Q: The target is a bacterial protein with a xylose isomerase-like TIM barrel domain.

Its sequence is: MAIALESSGIICDGEGALGDQDPQRRTQAVENHYKWLEAAKYLGCHSIRVNASSSGSYTEQLKLAADGLRHLSEYAAGYKLNVIVENHGGLSSNSQWLTSVIKNVDLPNCGTLPDFGNFPPEADKYKSVEMLMPYAKGVSAKSYDFDEKGDETKIDFYRMMKIVVDSGYKGYVDIEYEGNRLSENDGILATKKLLEKIQKQMMRA

The starting design, an 83-residue minibinder, is: MDESASYDSARVVEFDSFDDVIEAAKYAREKNDGWRLRLSQKNGDFRLQIFAPPDDEEEAEPLAPPEDSSADAGSSFAFLKLD

Predicted complex (target, then binder):
């Protein structure tokens, strides 16, 4: 049985910070996303992907990001759409912080979009993705470089995909290529081929 | 024969406005119900990525969106644990 959803994804950058310190700018950022929810509904998307951008202390950013995301997610519920947050720099790339934001929002349609590669070099990316998976409503498989066998050399995709599958995630795994040795198209195809190889191996087990 | 070697026909079209990218996306959806679409926005540039279905080459092609775009390609696929 396949649980492949027909996916049309929406990535919202440049609409303002959902955790802006200024309450009026934060409200404006929420409202700036409304047109994307309308578009997502028309196109049959399941989610819009947003950033949890904020500033200030750890605790201040948590409160502010949760406030913006809660308001946006409440509005999105009327469309039957999810609001999903990608780890994308700053505190959003700290899985402790990001999961705390999602818990604070406490809405069933607000979750995460774990990206394999958007963690600082000192972080354990595998544990970081594992922490996000309970709240995941999408996954982004970001790749950088491949060896002659087609395996990713910066990220153990076998280990990552085991984490994703063992969490019980069912849905699309999006592909991003951010390396410099292949064209963008060839990098995306190499990533797709790797994921298909891993999927076949897991089905044999 | 070799299904793992099939190519995704993805096109990336850029637009200057939200209304234009939405009009193009509606057109693509109406012409090809099985196509996947990805809309994104960065610094006022709006992108529509269009992904053809994997196997159905005999369906009528939609009128193409504006042809002046980069040839970036993206694809999504599901991992499904059957057991």
């Amino acid at each position: 049985m396949a649980i492949a959803l027909e996916s049309s994804g929406i990535i919202c950058d440049g609409e303002g910070a959902l955790g802006d310190q200024d309450p009026q700018r934060r409200t404006q950022a929420v409202e700036n996303h409304y047109k994307w929810l309308e578009a997502a509904k028309y196109l049959g998307c399941h989610s819009i992907r947003v950033n949890a951008s904020s500033s200030g202390s750890y605790t201040e950013q948590l409160k502010l990001a949760a406030d913006g995301l809660r308001h946006l997610s409440e509005y999105a519920a009327g469309y039957k759409l999810n609001v999903i947050v990608e780890n994308h720099g700053g505190l959003s790339s700290n899985s402790q912080w990001l999961t705390s934001v999602i818990k604070n929002v406490d809405l069933p349609n607000c979750g995460t979009l774990p990206d394999f590669g958007n963690f600082p070099p000192e972080a354990d990316k595998y544990k970081s993705v594992e922490m996000l998976m309970p709240y995941a409503k999408g996954v982004s498989a970001k790749s950088y470089d491949f060896d002659e066998k087609g395996d990713e050399t910066k990220i153990d995709f076998y280990r990552m995909m085991k984490i994703v599958v063992d969490s019980g995630y069912k849905g699309y795994v999006d592909i991003e290529y951010e390396g410099n040795r292949l064209s963008e198209n060839d990098g995306i195809l190499a990533t797709k081929k790797l994921l298909e190889k891993i999927q076949k191996q897991m089905m044999r087990a | 024969m070799d299904e793992s070697a099939s190519y995704d026909s993805a096109r990336v079209v850029e637009f200057d406005s939200f209304d234009d990218v939405i009009e193009a996306a509606k057109y693509a959806r109406e012409k090809n119900d099985g196509w996947r679409l990805r809309l994104s926005q960065k610094n006022g540039d709006f992108r529509l990525q269009i992904f053809a279905p994997p196997d159905d080459e005999e369906e009528a092609e939609p009128l193409a969106p504006p042809e002046d775009s980069s040839a970036d390609a993206g694809s999504s696929f599901a991992f499904l644990k059957l057991d």

Where does it sit?

A: The binder's second strand pairs with the target strand at Gly9 and Ile11, while its first helix lies against the target helix bearing Trp36, Tyr42 and Leu43. All structures and binding outcomes here are computed from modelled interfaces, not measured.

Q: What does p.Leu37Ser/p.Ser75Arg in the binder do to target engagement?

A: It is predicted to weaken it. Binder Leu37 makes backbone hydrogen bonds to target Ser8 and Gly9, while Ser75 has no lasting contact. The variant cannot be placed reliably. Serine keeps the same backbone groups, so the leucine side chain may help position the strand, though either change could be responsible.

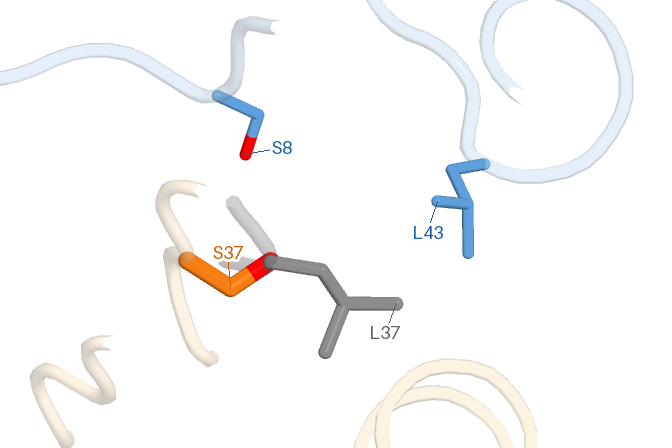
The p.Leu37Ser change near target Ser8 and Leu43, with the old side chain gray, the new one orange and target residues blue. In every panel, a dashed line is a polar contact in that particular model; the discussion ignores those that don't recur across predictions.

Q: Back on the starting design, is binding tighter or looser after p.Ile22Val/p.Leu37Ala?

A: Looser, by prediction. Ile22, in the binder's first helix, only grazes target Ala39, and shortening it along with Leu37 leaves no dependable pose. Lost hydrophobic bulk is a plausible cause.

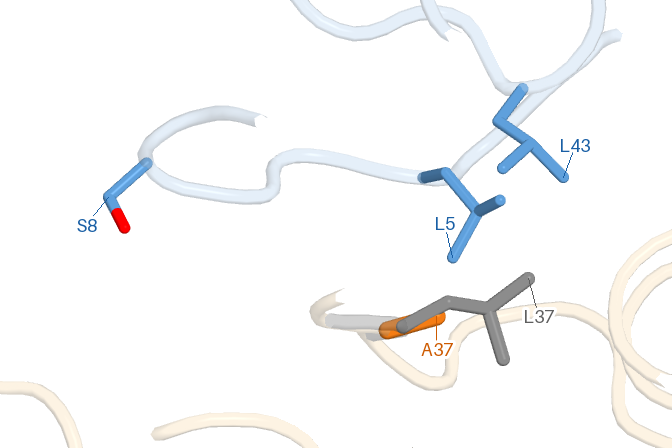
The p.Leu37Ala change beside target Leu5, Ser8 and Leu43.

Q: Would p.Phe77Tyr/p.Phe79Ile tighten or loosen the grip?

A: Neither, the prediction suggests. In the binder's second helix, position 77 stays marginal, while 79 goes from brushing target Val173 to resting against Tyr172. The binder shifts, gaining a hydrogen bond from its Ser6 to target Lys192 but losing Leu37's bond to target Gly9. These may cancel out, and the starting design stays.

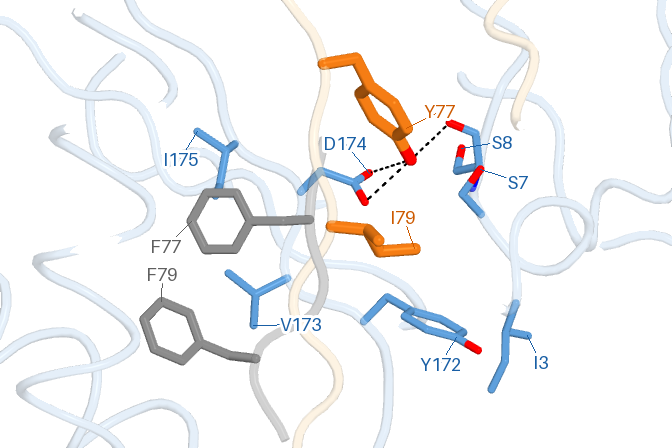
The p.Phe77Tyr/p.Phe79Ile changes near target Tyr172, Val173 and Ile175, with the old binder overlaid on the new pose.

Q: For p.Ser6Gln/p.Arg29Lys, which way does binding move?

A: Upward: predicted binding improves, making this the best design so far. Binder Arg29 hydrogen-bonds to target Ser8 and the Leu43 backbone, whereas Lys29 lies against Tyr42 and Leu43. Loop position 6 has no stable contact either way. As the binder resettles, its Ala10 backbone bonds to target Asn185, Gln49 bonds to target Glu184, and Phe51 meets target Ile188. This wider footprint may explain the gain.

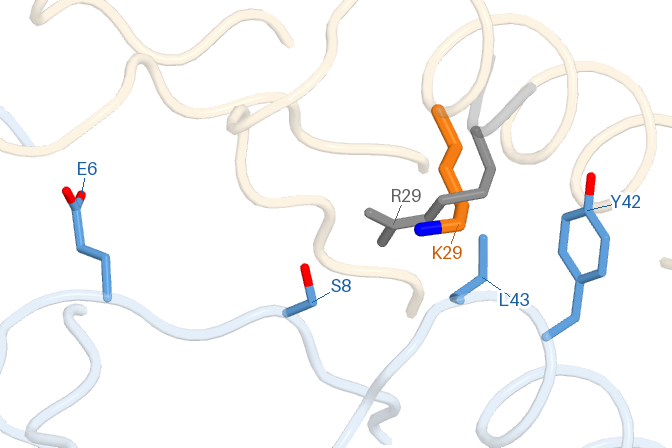
The p.Arg29Lys change near target Ser8, Tyr42 and Leu43.

Q: True or false: adding p.Glu30Asp/p.Leu37Ile outperforms the best design so far.

A: False, it is expected to underperform. The shorter binder Asp30 loses glutamate's hydrogen bond to target Tyr42. Ile37 contacts target Leu43 but lacks the backbone bonds to Ser8 and Gly9, and binder Ala10 loses its bond to target Asn185. The packing apparently cannot repay those losses.

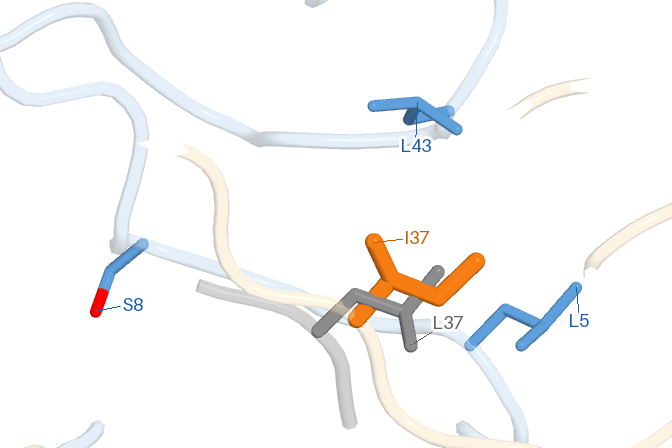
The p.Leu37Ile change beside target Leu5, Ser8 and Leu43.

Q: Can p.Ile22Phe/p.Ala78Gly be regarded as beneficial?

A: Yes, it is predicted to help, and both changes carry forward. Where Ile22 hardly reaches target Ala39, Phe22 nestles against Ala39 and Tyr42, suggesting that the ring fills space between the helices. Position 78 gains a faint touch on target Ile3. In the shifted pose, binder Asp8, Phe18 and Leu82 pick up target Leu189, Ala39 and Tyr169, respectively. Neither change can take sole credit.

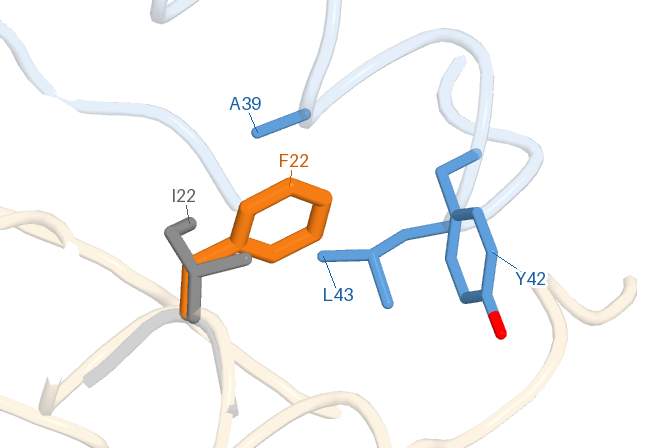
The p.Ile22Phe change beside target Ala39, Tyr42 and Leu43.

Q: What consequence does p.Leu39Val/p.Lys42Gln have for engagement?

A: Probably none, as modelled, so neither is kept. Binder Val39 loses target Leu43 but retains the backbone pairing with Gly9 and Ile11 and the packing against Ile10 and Trp36, which may be enough. Binder position 42 only skims target Asp13 with either side chain.

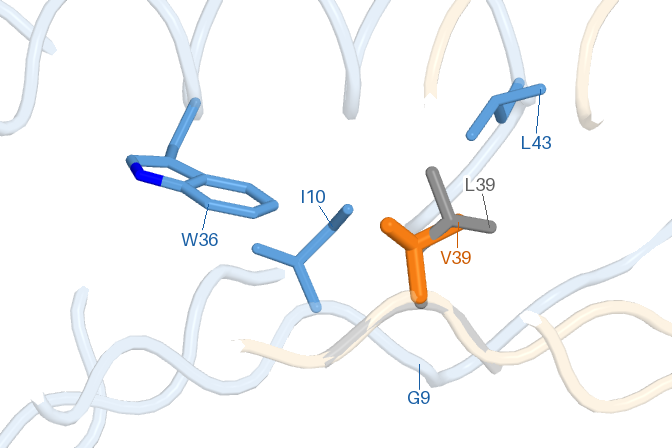
The p.Leu39Val change among target Gly9, Ile10, Trp36 and Leu43.

Q: Tighter or looser after p.Lys29Glu/p.Phe46Lys?

A: Far looser in the prediction, with no trustworthy pose. Beforehand, binder Lys29 leans on target Leu43, and Phe46, in the third strand, on target Trp36. Reversing one charge and putting another in place of an aromatic ring may both disturb this hydrophobic patch.

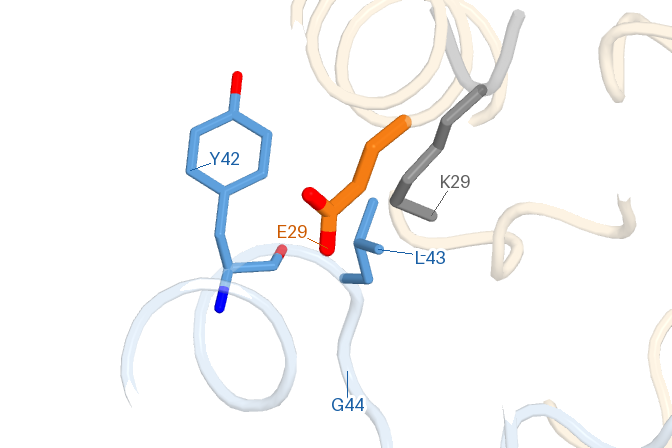
The p.Lys29Glu change overlaid on the earlier pose, near target Tyr42, Leu43 and Gly44.

Q: Would p.Lys26Leu/p.Phe79Val tighten or loosen the grip?

A: It is expected to loosen it. Binder Leu26 keeps lysine's contact with target Tyr42, and Val79 replaces glancing contacts with packing against target Leu5 and Tyr172. Binder Arg36 gains target Glu6, while Asp8 loses target Leu189. These contacts do not clearly explain the decline.

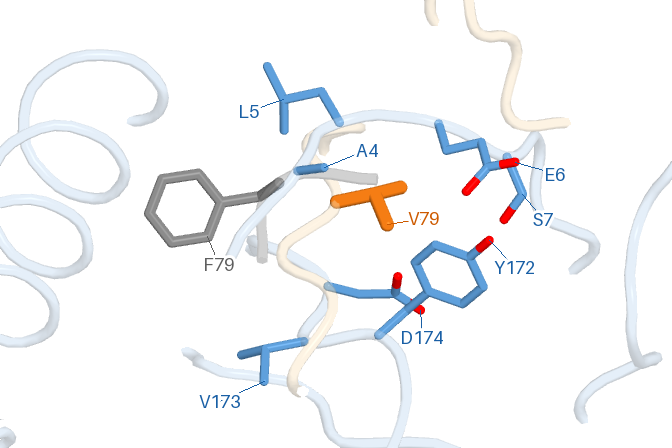
The p.Phe79Val change near target Leu5 and Tyr172, with the old binder overlaid on the new pose.

Q: Which direction does binding take with p.Phe22Asn/p.Phe77Tyr?

A: Sharply downward, by prediction, and no reliable pose emerges. Binder Phe22 covers target Ala39 and Tyr42, whereas Phe77 merely brushes target Leu5. Replacing the packed ring with small, polar asparagine is the likelier cause, although it is not isolated here.

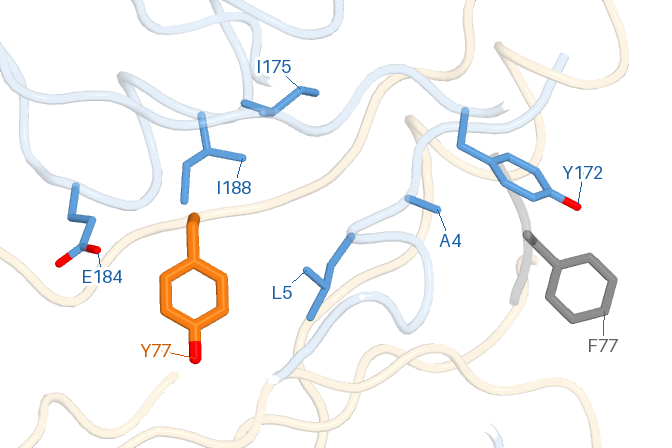
The p.Phe77Tyr change overlaid on the earlier pose, near target Leu5, Ile175 and Ile188.

Q: True or false: p.Leu37Trp/p.Phe79Gln beats the best design so far.

A: False, its computed binding is weaker. Binder Leu37 by now only grazes target Ser7, Gly9 and Leu43. Trp37 presses against Leu43, but binder Leu39 loses target Ile10, perhaps because the bulky ring displaces the strand. Gln79 trades phenylalanine's light contacts for a faint one with target Leu5.

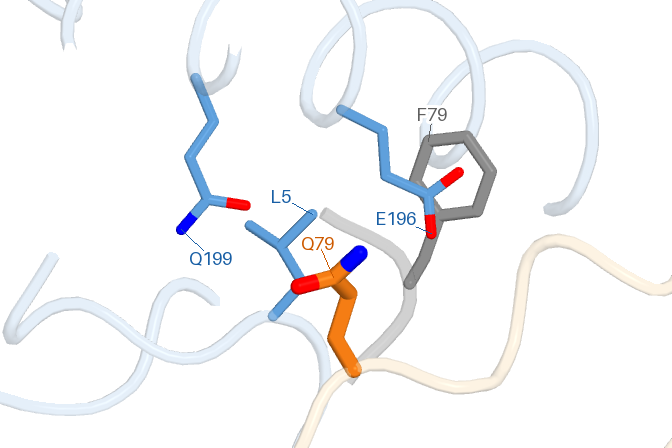
The p.Phe79Gln change near target Leu5, Glu196 and Gln199, with the old binder overlaid on the new pose.

Q: Is p.Lys26Arg/p.Leu37Arg beneficial for engagement?

A: No, it is predicted to be detrimental. Binder Arg26 still lies on target Tyr42, and Arg37 gains a backbone bond to target Ser8, while Asp8 loses target Leu189. The contacts leave the cause unclear, though a charge may be unwelcome so near target Leu43.

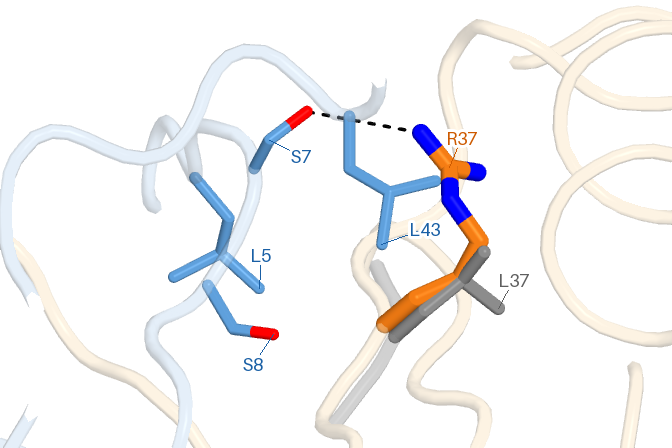
The p.Leu37Arg change beside target Ser7, Ser8 and Leu43.

Q: What follows for engagement from p.Phe18Ala/p.Arg38Gln?

A: Much weaker engagement is predicted, with no convincing placement. Binder Phe18 spans target Lys35, Trp36 and Ala39, a surface too broad for alanine. Binder Arg38 lies along target Gly9 and Ile11 and bonds to the Ile175 backbone. The pair may therefore undermine the helix and strand contacts at once.

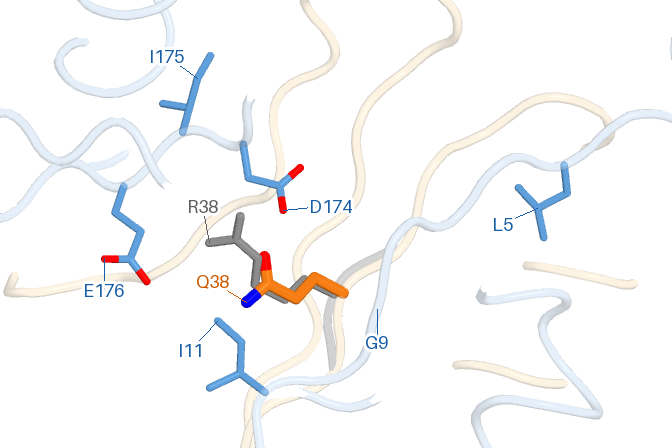
The p.Arg38Gln change near target Gly9, Ile11 and Ile175.

Q: Tighter or looser with p.Ser40Asn/p.Leu82Trp?

A: Neither, really, as modelled. Binder Asn40 sits against target Ile11 as serine does. Near the binder's end, Trp82 gives up leucine's contacts with target Val165 and Tyr169, hinting that they are dispensable. Binder Phe51 gains target Glu6, and Asp8 loses target Leu189. The pair is not kept.

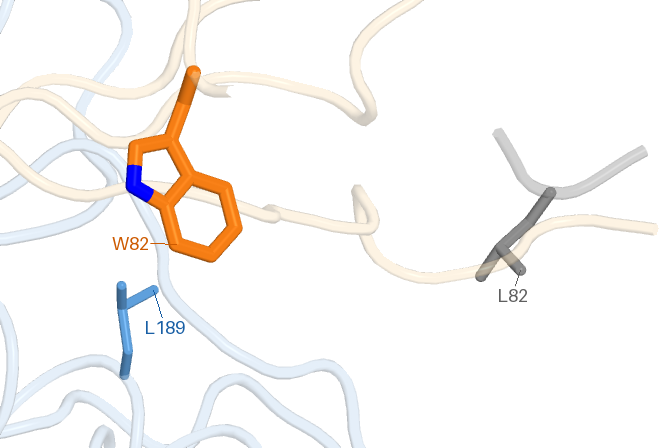
The p.Leu82Trp change with target Leu189, the old binder overlaid on the new pose.

Q: Would p.Arg38Asn/p.Leu82Ala tighten or loosen the grip?

A: Neither is expected, so the best design so far stands. Binder Asn38 loses arginine's packing and hydrogen bond, just skimming target Gly9. Ala82 has no lasting contact, and binder Arg36 gains target Glu6. Tolerating the loss of Arg38 suggests, without proving, that p.Phe18Ala drives the large drop seen with p.Arg38Gln.

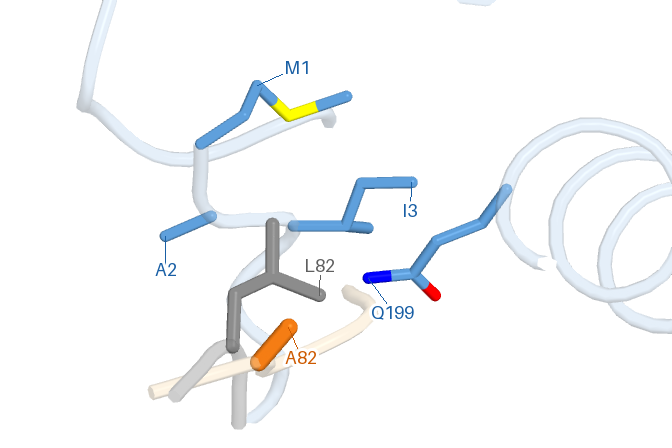
The p.Leu82Ala change near target Met1, Ala2, Ile3 and Gln199, with the old binder overlaid on the new pose.

Q: For p.Gln41Lys/p.Phe77Tyr, which way does binding move?

A: Strongly upward in the prediction, and both changes are kept. Like glutamine, binder Lys41 bonds to the backbone of target Ile11 and Gly14 and contacts Trp36. It loses a backbone bond to target Asp13, but its positive charge adds a salt bridge with Glu15. Tyr77 loses phenylalanine's slight touch on target Leu5.

The pose also shifts: binder Ser4 and Ala5 now hydrogen-bond to the target Leu5 backbone, while Asp8 and Leu82 release target Leu189 and Tyr169. Both the salt bridge and the newly attached N-terminal loop may contribute, and neither change is isolated.

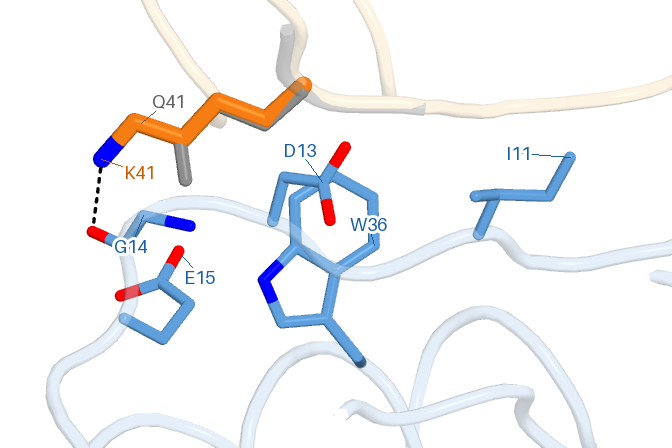
The p.Gln41Lys change among target Ile11, Asp13, Gly14, Glu15 and Trp36.

Q: True or false: p.Phe46Tyr/p.Phe79Tyr outperforms that design.

A: False, it is predicted to fall far short. Binder Tyr46 still meets target Trp36, and position 79 has no stable contact before or after. However, the binder moves, and its Ser4 and Ala5 lose their hold on target Leu5. That loss may explain the drop, though how the added hydroxyls would cause it is unclear.

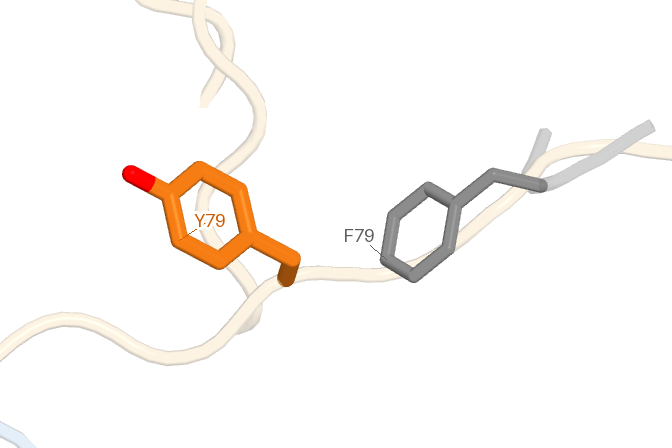
The p.Phe79Tyr change, with the old binder overlaid on the new pose and no target residue close enough to draw.

Q: Which design is best overall?

A: The one carrying p.Ser6Gln/p.Ile22Phe/p.Arg29Lys/p.Gln41Lys/p.Phe77Tyr/p.Ala78Gly. Its predicted binding is far better than the starting design's, and its interface is modelled with confidence.

Its sequence is: MDESAQYDSARVVEFDSFDDVFEAAKYAKEKNDGWRLRLSKKNGDFRLQIFAPPDDEEEAEPLAPPEDSSADAGSSYGFLKLD

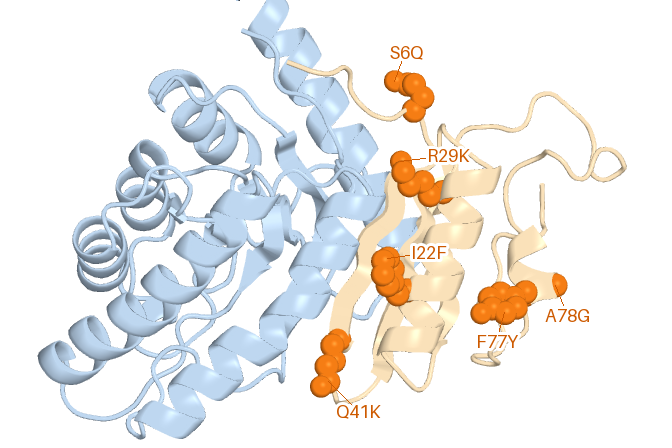
The final complex, with the target pale blue, the binder pale orange and side chains that differ from the start as orange spheres.

Q: What does this target want from a binder?

A: The predictions favor a strand paired with target Gly9 and Ile11, carrying leucine at binder position 37, leucine or valine at 39, and lysine at 41 to reach target Glu15. Beside it, they favor phenylalanines at binder 18, 22 and 46 over the target helix around Trp36, Ala39 and Tyr42. Binder Lys26 and Lys29 add packing there, and Glu30 is long enough to bond to target Tyr42. The binder's N-terminal loop holds target Leu5, while its Arg47, Gln49 and Phe51 offer charged, polar and aromatic partners to target Glu184 and Ile188.

Designs that replace Leu37, strip the rings from 18 or 22, make 29 acidic or make 46 more polar all have weaker predicted binding, while binder 38, 40, 42 and 82 appear more forgiving. Because the changes come in pairs, each single-position preference remains an inference.